# Fitting an antibody to the helical face of MJ0572

The site considered here on MJ0572, an uncharacterized protein from Methanocaldococcus jannaschii, mixes aliphatic and aromatic side chains with amides and charged groups. A binder must cover the nonpolar surface while offering partners to the polar groups that lose their water. Every structure and binding effect described here comes from computation rather than experiment.

Target sequence: MDENIKKAEYYYKKGVEVGNKGDVEKALEYFNKAIELNPFYRDAWFNKALALRILGRYEEARECFFRGLAVEKHLTHKKYNSDDEK

Starting antibody Fv: VH: QVQLQQSGPRLVRPSQTLSLTCAISGDSITRLLYVWSWIRQSPSRGLEWLGRTYGKNPRSNDYAVSVKSRITVNPDTSRNQFTLQLNSVTPEDTALYYCARGKINLLSPSLYFDYWGQGTLVTVSS VL: QSALTQPASVSGSPGQSITISCTGTSSDIGSGDFVSWYQQHPDKAPKVLLYEVSKRPSGVSSRFSGSKSGNTASLTISGLQAEDQADYHCSSDVRGDYDVFGGGTKLTVL

Folding the sequences together gives this model.
């Protein structure tokens, strides 16, 4: 479980690295791997959405951006419920 | 040397469309990891981001909520330039208009504006 | 009107250090969000001074430094010089979706 979260962070960082060097298609592949391992990886969803916009893939980018917003809302609710216990 | 050269009329009547052009030299409008933006400045609002294009697909453009119903940013890859069209202007649209290149960092993500045009003061008045 | 709050003005004497703040909501300047700073002399376009909170582009003096804590970013100018008299603007890109600027700060060097 924690290994998948750490592996997702590894792929996310690889995606940032290769994308910032100009290989946005490869960055997209890495962000997909990060999301597969951790579907609640907010930043990977937003970076995937941006990579898709850079590549001109508007409809896919819009869907990924809304998925990132949904993840963000879920994480906020999870934190709030944890803080409210006791 | 990246340079952004602005052109367009400096006086526009209320209810008309404000149109400005930003010509790019030393770079390509389709270069990955860059966005091409319009930003305006007025004493009452300071710097105000209006919108940006990624150069390839205008449907990917992002616009500020405050102007989204009136703005279009059109990339022109054959002329290596992009335009601002702002419809139905009022005197509150009087401002100094800049075009700018935004450099994207996929971490977080983020961007910053590394090259700016010279600015065009547009007055909206009858 | 600005989504990021900056003081309207600050002043300092040559040789002093000053700090300009830029405060937003957690969605504008939160964890992971980067801030950039721009210097603008009268009648000139803004020029990027810092990006990614604290990184300096080539040609920008090390007298300019930046930091972020919570929802507040700070620009520090050490060893004030007369040429530092200008307007200073902060900016953030929110989720790669839209950009926001601070209201600007006029620095006067006395």
């Amino acid at each position: 479980m924690d290994e998948n979260i750490k592996k997702a962070e590894y792929y996310y960082k690889k995606g940032v690295e290769v994308g910032n060097k100009g290989d946005v298609e490869k960055a997209l592949e890495y962000f997909n791997k990060a999301i597969e391992l951790n579907p609640f990886y907010r930043d990977a969803w937003f970076n995937k959405a941006l990579a898709l916009r850079i590549l001109g893939r508007y409809e896919e980018a819009r869907e990924c951006f809304f998925r990132g917003l949904a993840v963000e809302k879920h994480l906020t609710h999870k934190k709030y419920n944890s803080d409210d216990e006791k | 040397q990246v340079q952004l050269q602005q052109s367009g009329p400096r006086l526009v009547r209320p209810s008309q469309t404000l149109s400005l052009t930003c010509a790019i030299s030393g770079d390509s409008i389709t270069r990955l990891l860059y966005v091409w933006s319009w930003i305006r400045q007025s004493p009452s609002r300071g710097l105000e981001w209006l919108g940006r294009t990624y150069g390839k697909n205008p449907r990917s453009n992002d616009y500020a909520v405050s102007v989204k119903s009136r703005i279009t940013v059109n990339p022109d890859t054959s002329r290596n330039q992009f335009t601002l069209q702002l419809n139905s202007v009022t005197p509150e649209d009087t401002a100094l208009y800049y075009c700018a290149r935004g450099k994207i960092n996929l971490l977080s993500p983020s961007l910053y504006f590394d090259y700016w045009g010279q600015g065009t003061l547009v007055t909206v008045s009858s | 009107q600005s989504a990021l709050t900056q003081p309207a003005s600050v002043s300092g004497s040559p040789g002093q250090s000053i700090t300009i703040s830029c405060t937003g909501t957690s969605s504008d300047i939160g964890s992971g969000d980067f801030v950039s700073w721009y210097q603008q002399h009268p009648d000139k376009a803004p020029k990027v001074l810092l990006y990614e909170v604290s990184k300096r582009p080539s040609g920008v003096s090390s007298r300019f430094s930046g930091s972020k804590s919570g929802n507040t970013a700070s620009l520090t100018i050490s060893g004030l010089q007369a040429e530092d008299q200008a307007d200073y603007h902060c900016s953030s890109d929110v989720r790669g979706d839209y950009d926001v600027f601070g209201g600007g700060t006029k620095l006067t060097v006395l």

Numbering is sequential along each chain and follows no antibody scheme. At the start, the antibody loop CDR-H3 lies across the target's helices, with CDR-H1 beside target Asn20. CDR-H2 meets the stretch from target Leu50 to Glu59, and CDR-L3 reaches target Phe65 and Glu72. Each mutant is made from, and compared with, the best design so far, called the incumbent.

## CDR-L3 and the phenylalanine patch

The change light-chain Arg95→Gly removes a side chain that rests against target Phe46, Phe65 and Leu69 and forms a salt bridge with target Glu72. The mutant is predicted to bind worse. Glycine makes no lasting contact, and heavy-chain hydrogen bonds to target Asn20 and Asn47 also disappear. Arginine probably suits this spot because it combines a hydrocarbon stem with a charged tip.

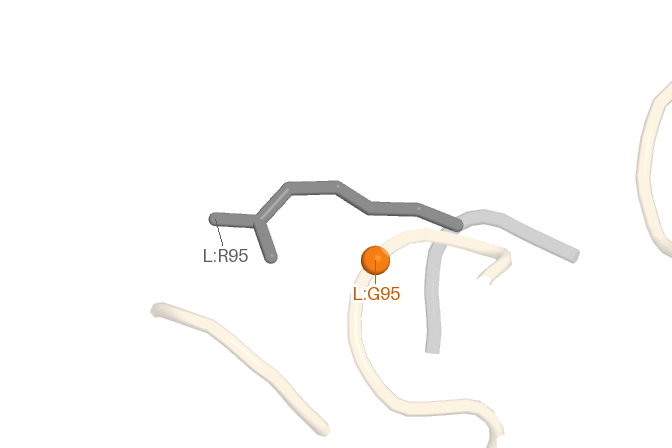
Light-chain Arg95→Gly is shown with the old binder laid onto the new pose, old in gray and new in orange, while target residues, blue in the close-ups, are too distant to appear here. Only one of the repeated predictions is pictured each time, with dashes for its possible hydrogen bonds; the description keeps to bonds found in a majority of the models.

Light-chain Asp97 lies against target Phe65, and Asp97→Gln replaces its acid with a longer, neutral amide. Predicted binding is probably weaker. Glutamine touches the same ring, which suggests that losing the charge is not enough when the side chain remains polar.

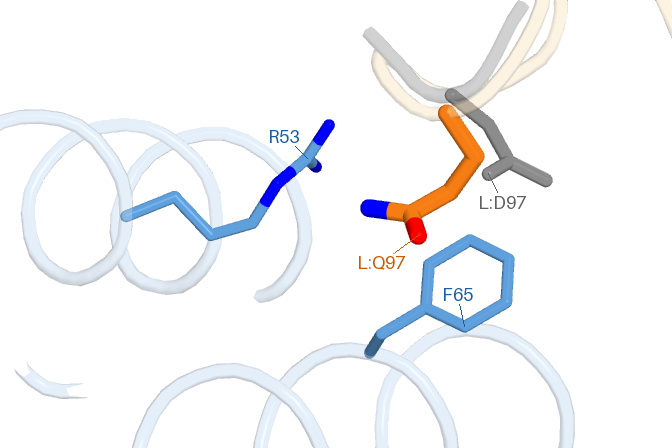
Light-chain Asp97→Gln appears with target Arg53 and Phe65.

## CDR-H2 at the end of a helix

Heavy-chain Tyr54→Asp puts a small acid in place of a ring that contacts target Leu50, Arg53 and Ile54. The predicted effect is strongly negative. The complex cannot be modelled reliably, so the new contacts are unknown. A likely cause is the loss of broad packing, together with the cost of placing a charge beside nonpolar residues.

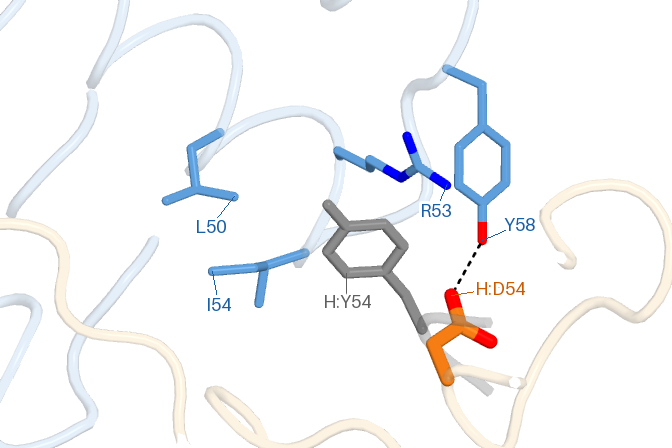
Heavy-chain Tyr54→Asp is drawn with target Leu50, Arg53, Ile54 and Tyr58.

Heavy-chain Asn57 touches target Gly56 and hydrogen-bonds to its backbone. With Asn57→Gln, which adds one methylene, the design is predicted to bind far worse. No dependable binding geometry emerges. Because a backbone partner has little freedom to move, the longer amide may be unable to line up with it.

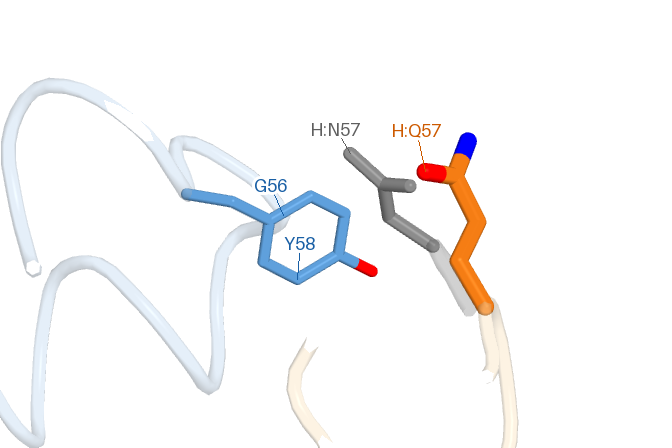
Target Gly56 and Tyr58 accompany heavy-chain Asn57→Gln.

## The tip of CDR-L3

Light-chain Gly96→Tyr adds a ring to a residue whose backbone hydrogen-bonds to target Arg53. The change is predicted to be neutral, and the starting design remains the incumbent. Tyrosine keeps the bond and reaches target Leu50, but heavy-chain Pro109 loses that same leucine, so one contact may simply replace another.

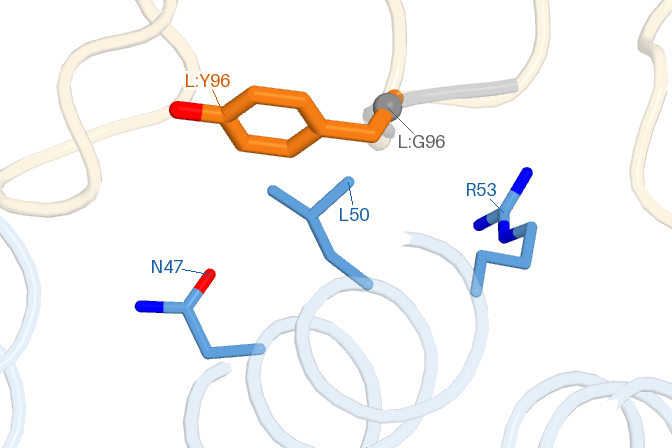
Light-chain Gly96→Tyr is shown with target Asn47, Leu50 and Arg53.

Light-chain Asp97→Ile exchanges the acid beside target Phe65 for a branched hydrocarbon. The modelled interface improves, and this mutant becomes the incumbent. The partner is still target Phe65, so the gain plausibly lies in the character of the contact. Unlike aspartate or glutamine, isoleucine can cover a phenyl ring without drawing a polar group out of water.

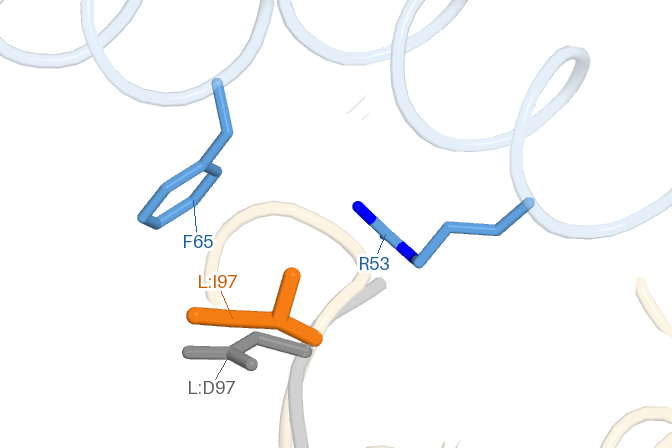
Light-chain Asp97→Ile appears beside target Arg53 and Phe65.

In this new background, light-chain Arg95→Gly again removes packing against target Phe46, Phe65 and Leu69, along with the contact and salt bridge to target Glu72. Predicted binding is weaker. Glycine finds no stable partner, and the nearby light-chain Ile97 apparently cannot make up for the missing arginine.

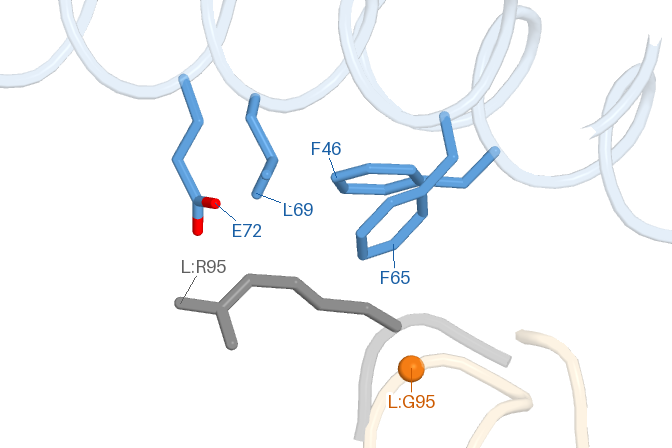
Light-chain Arg95→Gly is drawn with target Phe46, Phe65, Leu69 and Glu72.

## CDR-H3 and CDR-L3 across the helices

Heavy-chain Ser108 hydrogen-bonds through its backbone to target Tyr12, and Ser108→His gives it a bulkier side chain. The modelled interface deteriorates sharply. Histidine holds no persistent contact, and heavy-chain Tyr54 loses its packing with target Leu50 and its hydrogen bond to target Arg53. The ring may force the loop out of position, which would explain how a side-chain change breaks a backbone bond.

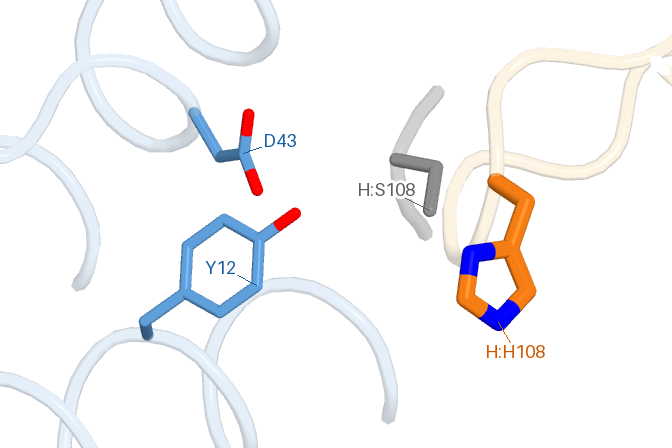
Heavy-chain Ser108→His is shown with target Tyr12 and Asp43.

Light-chain Arg95→Ser substitutes a short polar residue for the arginine that spans target Phe46, Phe65, Leu69 and Glu72. This change is predicted to be deleterious. Like glycine, serine fails to engage the target steadily. Its result suggests that lost reach and charge, more than glycine's flexibility, account for the penalty at this position.

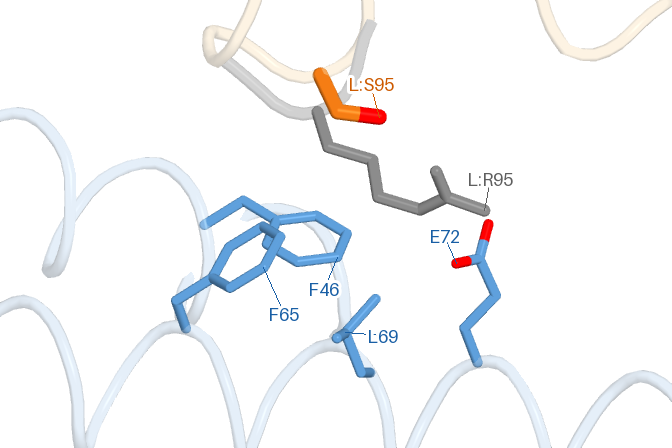
Target Phe46, Phe65, Leu69 and Glu72 appear with light-chain Arg95→Ser.

Heavy-chain Leu107→Gly deletes a side chain that leans on target Tyr12 and Val16. The mutant is predicted to bind far better and becomes the incumbent. The glycine backbone hydrogen-bonds to target Tyr12 and Asn47, although some bonds elsewhere lapse, including the one from heavy-chain Asn105 to target Asn20. Glycine's small size and wide range of backbone angles probably let the loop settle against polar partners that leucine keeps at a distance.

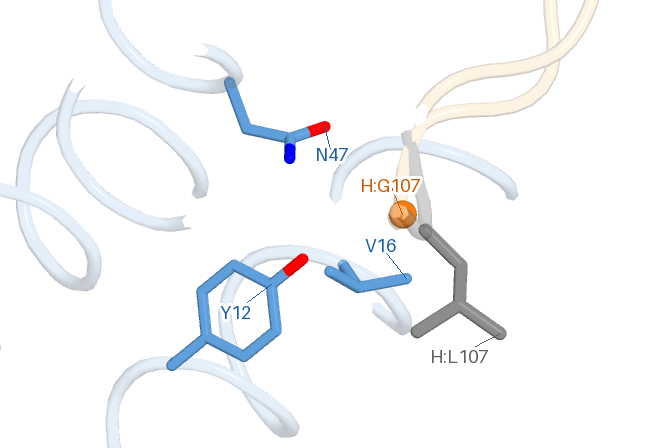
Heavy-chain Leu107→Gly is drawn with target Tyr12, Val16 and Asn47.

## CDR-H2 and CDR-H1 around target Ile54

Heavy-chain Tyr54→Phe takes the hydroxyl off the ring that covers target Leu50, Arg53 and Ile54. Predicted binding is about the same, so tyrosine stays. Phenylalanine keeps those partners, though some CDR-H3 contacts drop away. Read alongside the aspartate mutant, this suggests that the ring does the work and the hydroxyl is dispensable.

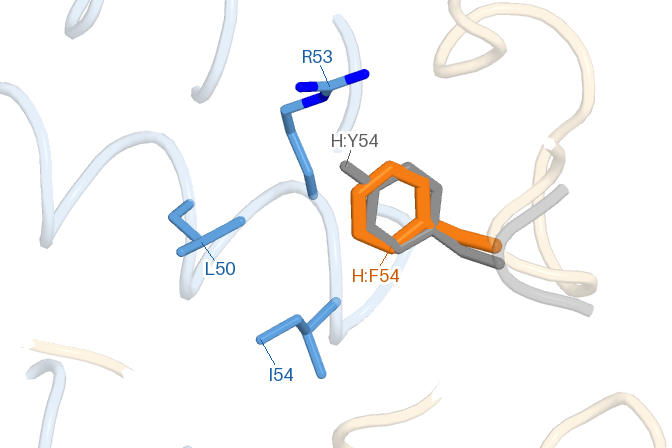
Heavy-chain Tyr54→Phe appears with target Leu50, Arg53 and Ile54.

In the incumbent, heavy-chain Leu32 touches target Val24 and Ile54. Shortening it by Leu32→Val is predicted to be neutral, and leucine is retained. Valine reaches only target Val24, while heavy-chain Arg59 gains a hydrogen bond to target Tyr58. Either the lost contact is worth little or small adjustments elsewhere may offset it.

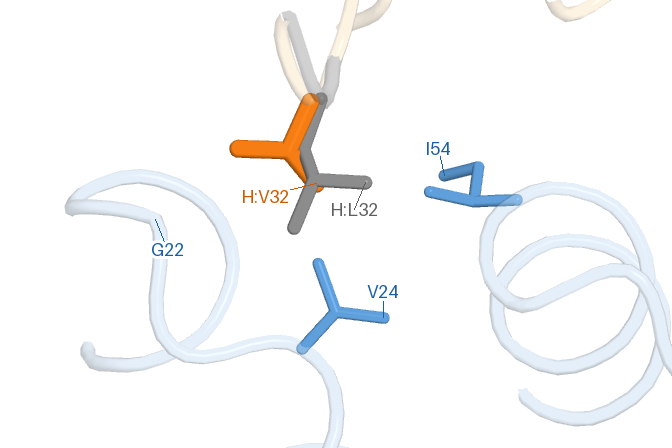
Heavy-chain Leu32→Val is shown with target Gly22, Val24 and Ile54.

Heavy-chain Leu33→Tyr enlarges the residue that sits against target Asn20. Predicted binding is much weaker. Tyrosine hydrogen-bonds to the backbone of target Gly19 and contacts target Gly19, Gly22 and Ile54. However, heavy-chain Tyr54 loses target Ile54, and heavy-chain Asn57 loses its bond to target Gly56. The new ring seems to gain its contacts by displacing CDR-H2 from more valuable ones.

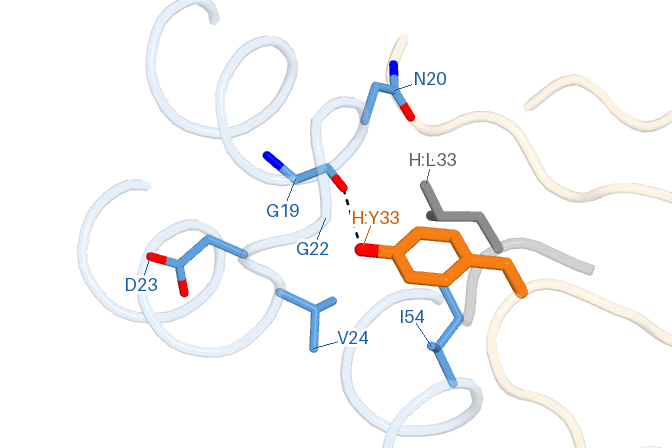
Heavy-chain Leu33→Tyr is drawn with target Gly19, Asn20, Gly22, Asp23, Val24 and Ile54.

## The flanks of CDR-H3

Heavy-chain Asn105 now only grazes target Asn20, and Asn105→Gln extends its amide. The predicted effect is negative. Glutamine is just as marginal a neighbour of target Asn20, and elsewhere heavy-chain Pro109 loses target Leu50 while other contacts form. These shifts do not clearly explain the result.

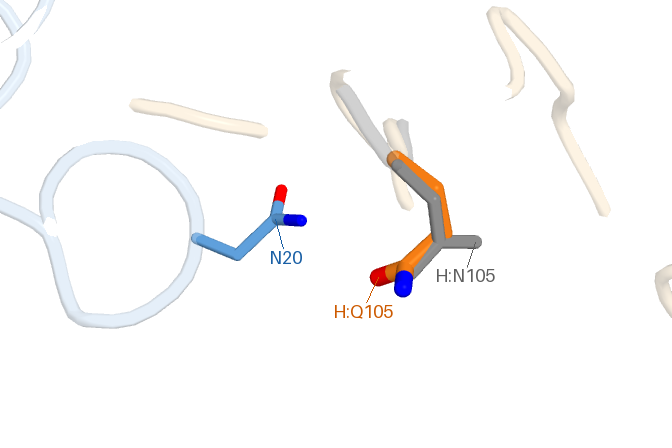
Heavy-chain Asn105→Gln appears with target Asn20.

Heavy-chain Pro109→Val replaces a cyclic residue in contact with target Leu50 by a branched one. The change is predicted to be beneficial and is carried into the incumbent. Valine keeps target Leu50 and also meets target Phe46 and Asn47. Its methyl groups probably fill this part of the surface more completely, and no contacts are lost elsewhere.

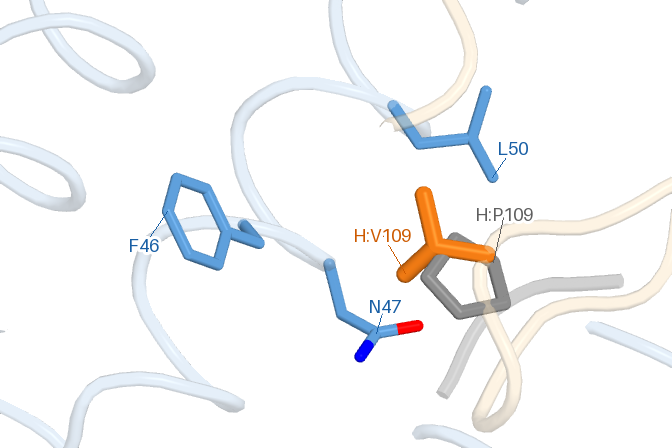
Heavy-chain Pro109→Val is shown with target Phe46, Asn47 and Leu50.

Heavy-chain Ile104→Leu moves the branch point of a side chain lying on target Leu50 and Ile54. The predicted effect is negligible, and the incumbent stands. Leucine touches the same pair, which suggests that this position accepts either aliphatic shape.

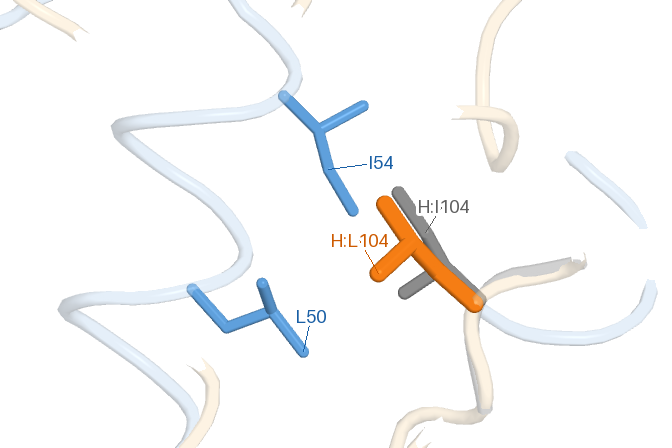
Target Leu50 and Ile54 accompany heavy-chain Ile104→Leu.

## The interface as a whole

The best design combines light-chain Asp97→Ile with heavy-chain Leu107→Gly and Pro109→Val. It is predicted to bind far better than the start, and its interface is modelled with confidence.

Final antibody Fv: VH: QVQLQQSGPRLVRPSQTLSLTCAISGDSITRLLYVWSWIRQSPSRGLEWLGRTYGKNPRSNDYAVSVKSRITVNPDTSRNQFTLQLNSVTPEDTALYYCARGKINLGSVSLYFDYWGQGTLVTVSS VL: QSALTQPASVSGSPGQSITISCTGTSSDIGSGDFVSWYQQHPDKAPKVLLYEVSKRPSGVSSRFSGSKSGNTASLTISGLQAEDQADYHCSSDVRGIYDVFGGGTKLTVL

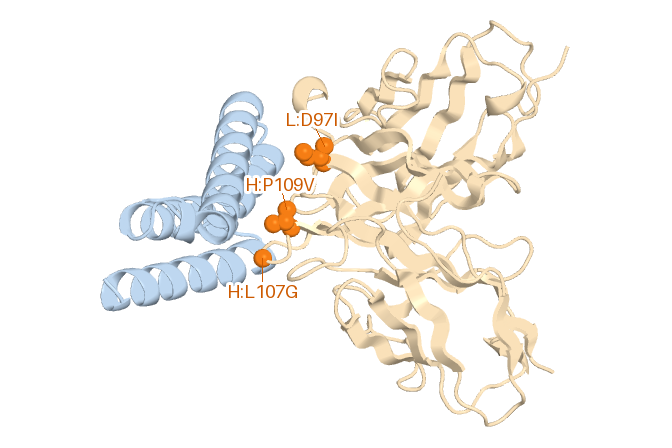
The whole final complex shows the target in pale blue and the binder in pale orange, with side chains that differ from the start as orange spheres.

In CDR-H3, the predictions favor a close-fitting backbone flanked by aliphatic side chains. Heavy-chain Gly107 bonds to target Tyr12 and Asn47, and heavy-chain Leu106 offers its backbone to target Asn20. Valine at heavy-chain 109 and isoleucine or leucine at heavy-chain 104 cover the surface around target Leu50.

In CDR-H2, they favor an aromatic ring at heavy-chain 54 and the short amide of heavy-chain Asn57 against target Gly56. The framework residue heavy-chain Asp62 pairs with target Arg53, though no mutant tests its contribution. In CDR-L3, the preferred residues are light-chain Arg95, which reaches both target Phe65 and Glu72, and the nonpolar light-chain Ile97 beside that phenylalanine.

The predictions argue against truncating light-chain Arg95, putting aspartate at heavy-chain 54, lengthening the amides at heavy-chain 57 and 105, or adding rings at heavy-chain 33 and 108. Overall, they favor nonpolar side chains that fit without displacing their neighbours, and a loop backbone free to reach the target's polar groups.